The target was a Knr4/Smi1-like domain-containing protein from Pseudonocardiaceae, of which the sequence used may represent a single domain.

Target sequence: MNFDVTHPWRFVRDLAAEWMGPLTPLDGYPDADLAGIRMPDALRRAYRLLGRRDDLTSNQDQLVPPSKLAPEADGRLVFRRENQACTAWAVADVEHPDPPVEFLVGAEWRPFLTSTSLACAEMVLSETLLGWDDHFDNRWVDRAAIGAVDRVFTRVPFPEYPMWAVPNGPPVRWYSGDDCLLRCDAEEWLWVIARSPAALDAVYAAVPGEWELRTRR

Its binding site combined tryptophans (W132, W164, W189, W191), polar loops around N59 and Q84, and charged residues including E188, E212 and R216. A 71-residue minibinder covered this surface with a long loop, a strand and parts of its helices.

Starting binder sequence: MKERAIPNGPHGWGVPREWTIEETIEHLRKIDKIKIDGKTFYLDDEDREEMIEYVRKGKSLRELYRKWLRR

Co-folded model of the target and the binder:
């Protein structure tokens, strides 16, 4: 699985076609629903392209629907909320065409990704992973397990960024293999989706140890 | 990893690691649902109190969520 993160909208289209079903013209909000809302061009493009695809935006967390988009008291525009409200993702400069995205740590906004288009691609990638209901697993990882992942799987060249629950820890890293996609959070937790039982079994063999769902099967 | 007071897995399993016990408890009193491994749990007062007891005892909320996933 090859991803070109230098073209985030192509990346999103390809990811959807591969895992969740190709984008169609009905997957975005019409111009009328977005009219009168001040937002970055990149964010508007995300809503127009796929904002109504809950399977790409809103499996684990929630993309804010256009009818609920409103600036915060400090002028920031929150466009995505974590499912327990532990964090949110926002842009500070709605006039910039593709501004940096921040996330909330307590009362403080911290850098997340350097552009809104990258943050939207990350959203689709993460929601695909966490919305996948077939051949899915997760586990705690130590240094040995991380070493096994690094040896067997290929880093996806997506920029590193903070895991919101461990904002001062190691970053989120993505990996791909034959018919599988993995996310390692803060060098502590590993998520996997696979396209077949054989692909999932290959991940289990490559990263031996206890897996949350395998142990319960 | 015992040094983590609350196991903070991504996406609905925990809270930010840097939250104090008091901040975590205050948050737990306010939430009405969580999503864990693709399942949504709608929380009542007994659920929230159980979560709060785990936090007070320095126990992993992930242990509690494993129990809920078997429901």

All structures and effects on binding described here came from computation rather than measurement. Each mutant was made from the best design so far and compared with it, and swaps were carried forward only where stated.

## H27I

H27, in the binder's first helix, hydrogen-bonded to the backbone of target Q84 and rested against A85 and C86. Swapping it for isoleucine was predicted to weaken binding. I27 retained only the A85 contact and the binder shifted, probably in part because a hydrocarbon side chain could not supply the hydrogen bond.

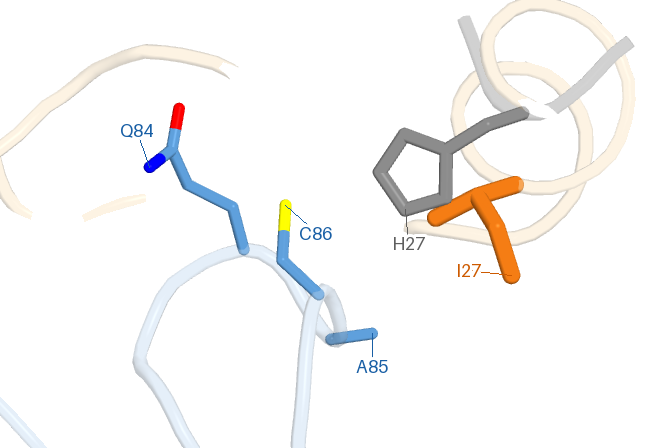
H27I is shown with the old side chain in gray, the new one in orange, and target Q84, A85 and C86 in blue. Throughout, dashed lines are the polar contacts of just the one model drawn; the text follows the consensus of the predictions, so the two can differ.

## R70T

This swap replaced an arginine in the binder's third helix that only grazed target R216. The modelled interaction was essentially unchanged. T70 made no lasting contact, and although binder R62 lost its salt bridge to target E212, neither arginine appeared essential.

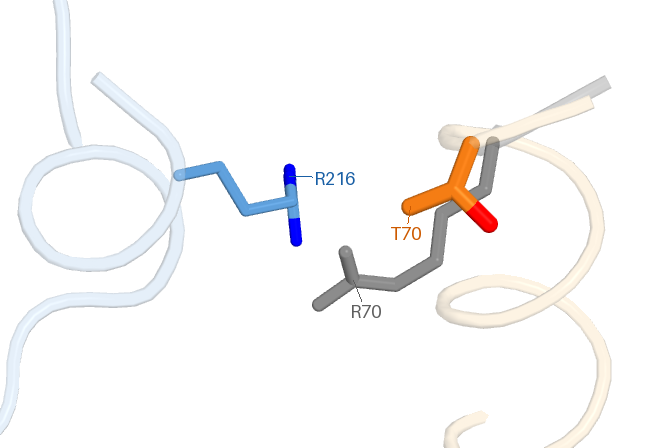
The R70T swap is shown beside target R216.

## D37E

Binder loop residue D37, which formed a salt bridge with target R216, was lengthened to glutamate. The predicted effect was positive, and the mutant became the best design so far. E37 kept the bridge and also lay against target W132. Its extra methylene probably let it reach the aromatic ring while preserving the charge pair.

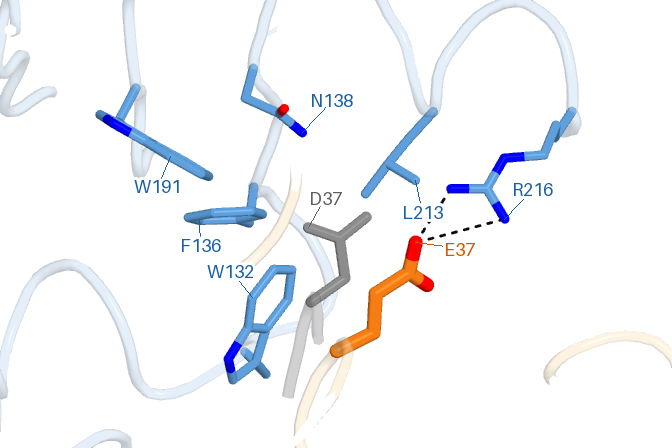
D37E is shown among target W132, F136, L213 and R216.

## H11G beside G12 and W13

In the best design so far, binder H11 leaned on target W132. Reducing it to glycine left the expected affinity about the same, and histidine was retained. G11 merely brushed target W191, suggesting that the imidazole ring had offered little net benefit.

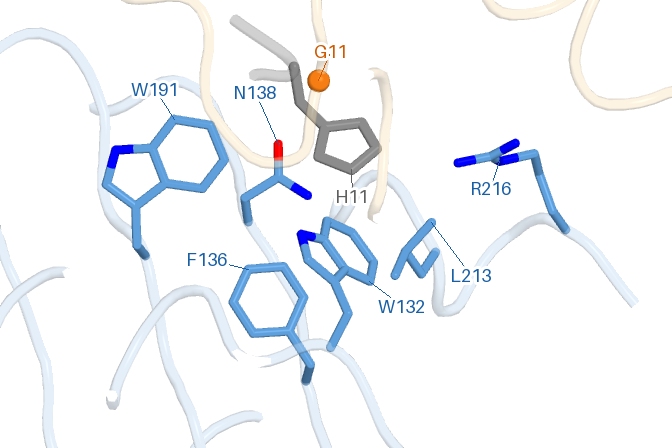
H11G is shown with target W132, N138 and W191.

## G12P and W13N

Two neighbours in the binder's long loop changed together: G12, which scarcely reached target W191, and W13, which by then had no stable partner. The modelled interaction got stronger, and both swaps were carried forward.

The binder settled into a new pose, with P12 against target W189 and W191 and N13 lightly touching N83 and Q84. Binder P10 also gained contacts with target M163, V166 and D185. Proline plausibly stiffened the loop while offering its ring to the tryptophans, although this mutant could not apportion the benefit between the swaps.

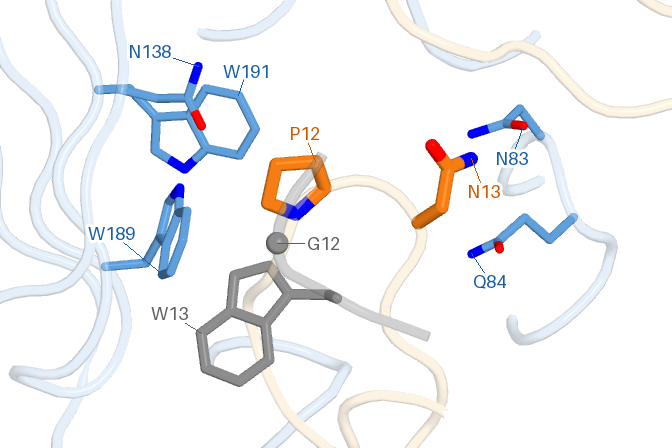
G12P and W13N are shown near target N83, Q84, W189 and W191, with the old binder superimposed on the new pose.

## P10M

Binder P10, nestled among target M163, V166, D185, E188 and W189, was exchanged for methionine. This was expected to reduce affinity. M10 kept all those partners except M163, while binder P12 traded target W189 for W132. A flexible side chain probably held the loop less precisely than the proline ring had.

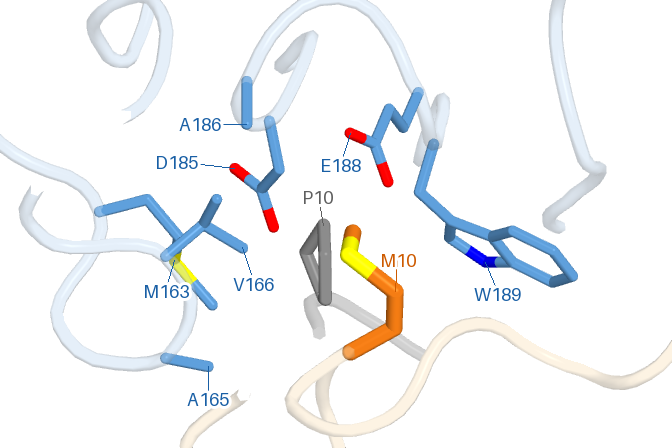
P10M is shown amid target M163, V166, D185, E188 and W189.

## P12D

Aspartate replaced the binder proline lying against target W189 and W191. The modelled interaction became much weaker. D12 touched only W191, the pose moved, and binder V15 parted from target C86. A carboxylate is costly to strip of water and probably suited this aromatic patch poorly, besides leaving the backbone less restrained.

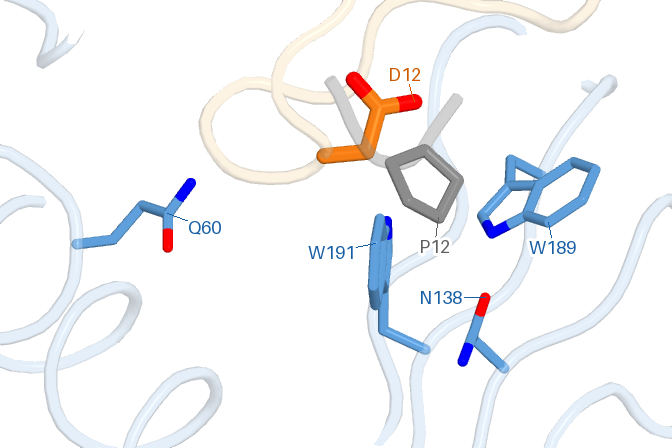
P12D is shown with target Q60, N138, W189 and W191.

## G9N and E37M

This mutant altered binder G9, which skimmed target A165 and V166, and E37, which contacted W132 and paired with R216. The predicted effect was strongly negative.

N9 hardly reached target W189. M37 found hydrophobic partners in target W132, F136 and L213 but gave up the salt bridge, and binder R66 now lay close to the similarly charged R216. Binder P10 also lost target D185 and E188. Poorer charge balance, a disturbed loop or both could have been responsible.

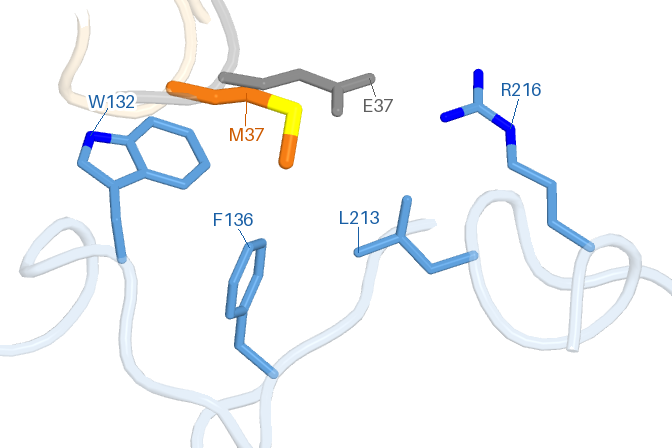
E37M is shown with target W132, F136, L213 and R216.

## P16K

Binder P16 sat against target C86 and W164 before being swapped for lysine. The change was predicted to weaken binding greatly. K16 nevertheless kept both partners and added hydrogen bonds to the backbone of target C86 and L104, so its own contacts did not explain the result. The pose shifted and binder K35 lost its packing against target N59, hinting that proline had helped position the wider interface.

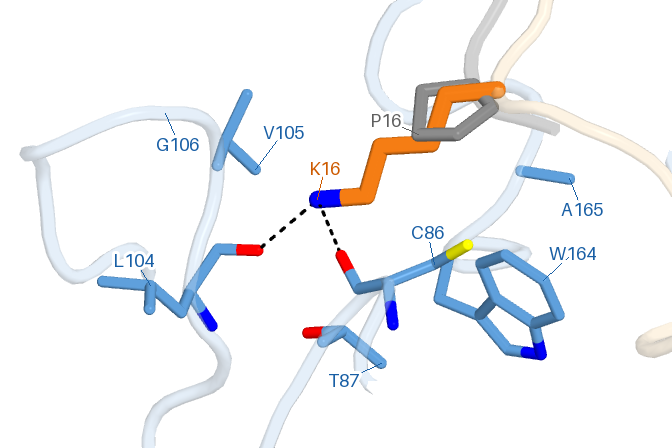
P16K is shown near target C86, L104 and W164.

## P16A and R66I

Here binder P16, the partner of target C86 and W164, became alanine, while R66, salt-bridged to target E212, became isoleucine. Expected affinity fell sharply. A16 made only glancing contact with target W164 and A165, and I66 lay against R216 with no salt bridge. In the altered pose, binder P10 lost target M163, V166 and D185. This again fitted a structural role for P16, though the missing charge pair may also have mattered.

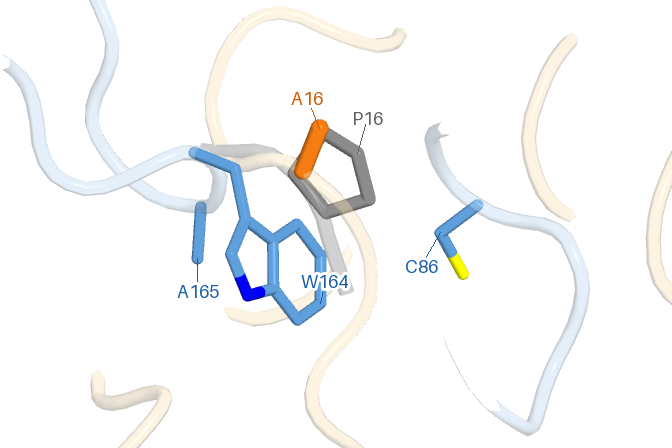
P16A is shown beside target C86, W164 and A165.

## P10L

Leucine took the place of binder P10 among target M163, V166, D185, E188 and W189. The modelled interaction got weaker. L10 exchanged E188 for A186 and kept the rest. Since both leucine and methionine preserved most contacts, proline's advantage probably lay in its compact shape and restricted backbone.

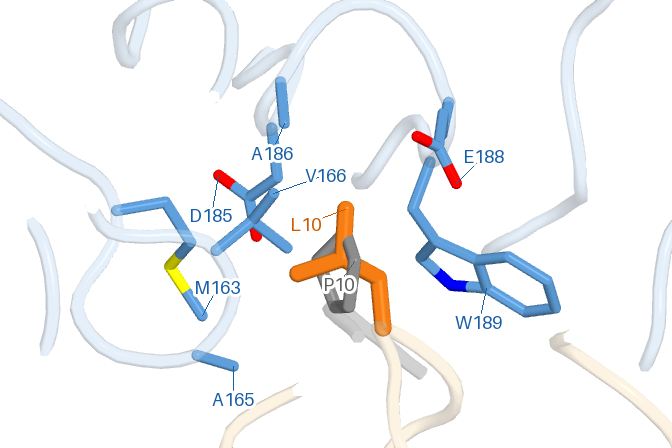
P10L is shown amid target M163, V166, D185, A186, E188 and W189.

## G38Y

Binder G38, a loop residue at the fringe of target W132, was enlarged to tyrosine. The predicted effect was negative. Y38 remained in only marginal contact with W132, so the swap may have sacrificed glycine's backbone freedom without gaining useful aromatic packing.

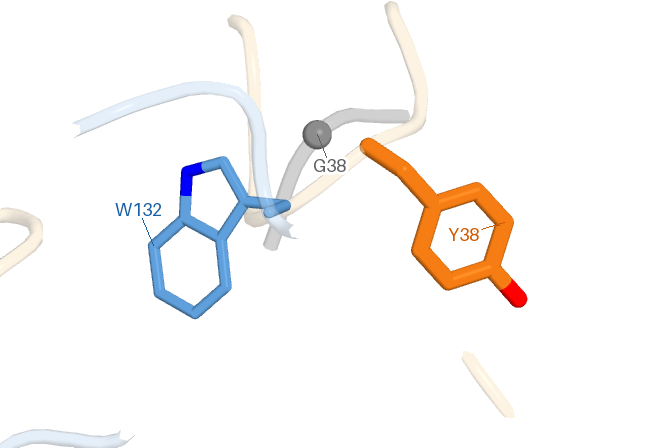
G38Y is shown next to target W132.

## G14K

Binder G14 hydrogen-bonded through its backbone to target Q84. Introducing lysine was expected to reduce affinity. The bond survived, but the new side chain found no partner and binder P12 lost target W189. Glycine may have allowed a loop conformation that lysine adopted less readily.

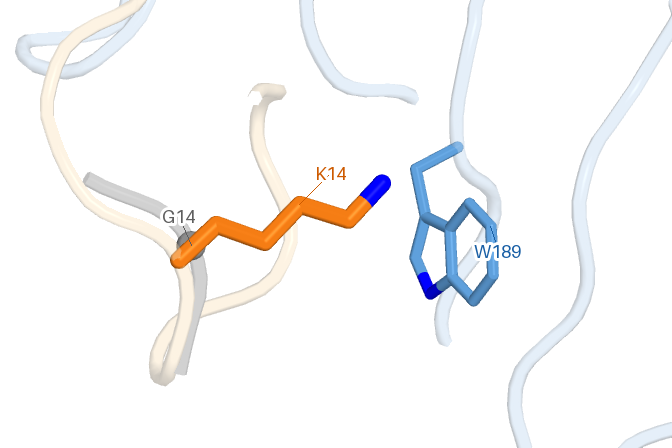
G14K is shown with target W189.

## K35T

On the binder's first strand, K35 hydrogen-bonded to the backbone of target S58 and N59, ran alongside N59, Q60 and N83, and bonded to N83 through its own backbone. Threonine here was predicted to weaken binding. T35 still engaged Q60 and N83 but lost S58 and N59, and binder E37 left target W132. Threonine was probably too short to replace lysine's terminal amine.

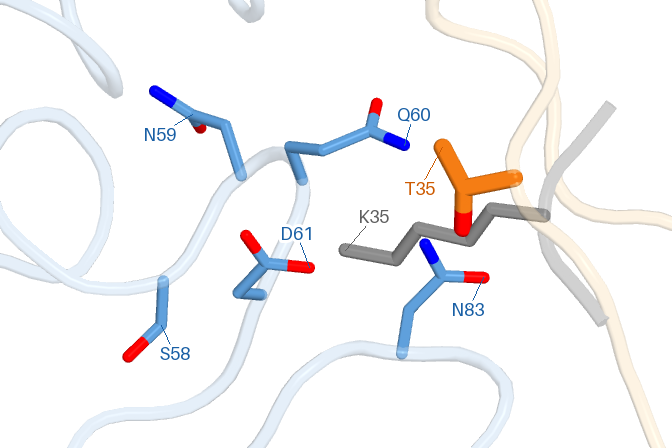
K35T is shown against target S58, N59, Q60 and N83.

## H11G beside P12 and N13

With its neighbours changed, binder H11 now rested on target W189 and was again swapped for glycine. This time the swap was expected to enhance affinity, and it was kept.

G11 only brushed target W189 and W191, but binder P12 gained W132. Elsewhere, binder R17 and H27 lost packing against target V166 and C86, respectively, and binder R62 lost its bridge to target E212. Glycine may have let the adjacent proline settle among the tryptophans, which would explain why it brought no gain when residue 12 was also glycine.

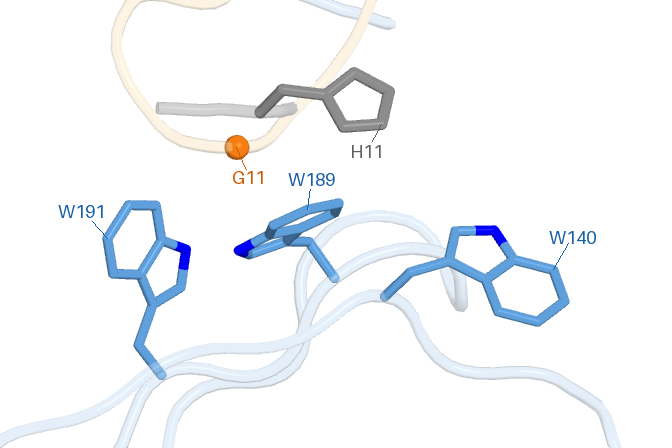
H11G is shown near target W140, W189 and W191.

## The resulting design

The best design overall carried H11G, G12P, W13N and D37E. Its interface was predicted with confidence, and its modelled interaction was far stronger than that of the starting binder.

Final binder sequence: MKERAIPNGPGPNGVPREWTIEETIEHLRKIDKIKIEGKTFYLDDEDREEMIEYVRKGKSLRELYRKWLRR

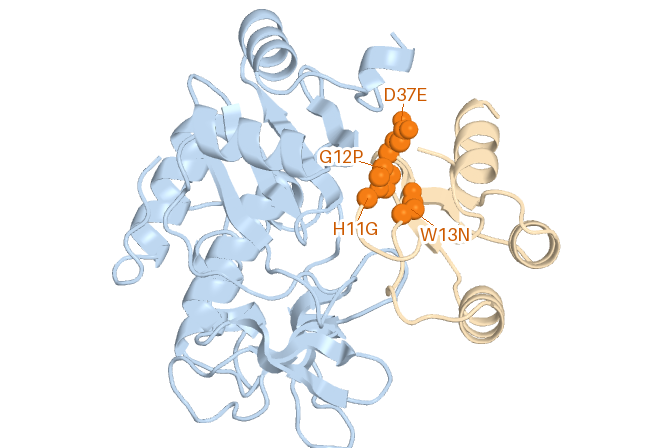
The final complex is shown with the target in pale blue, the binder in pale orange, and side chains that differ from the start as orange spheres.

The predictions favored a binder loop built from compact residues: P10 against target M163, V166 and W189, P12 among W132, W189 and W191, and P16 against C86 and W164. Glycine was preferred at position 14, and at 11 once P12 and N13 were present. Binder N13 hydrogen-bonded to target Q84, while R17, which was never varied, paired with target E188.

Beyond that loop, the predictions favored polar side chains with sufficient reach: H27 for the backbone of target Q84, K35 for that of S58 and N59, and E37 for both R216 and W132. They argued against replacing the interface prolines, putting a carboxylate at position 12, enlarging G14 or G38, and trading these polar anchors for shorter or purely hydrophobic side chains.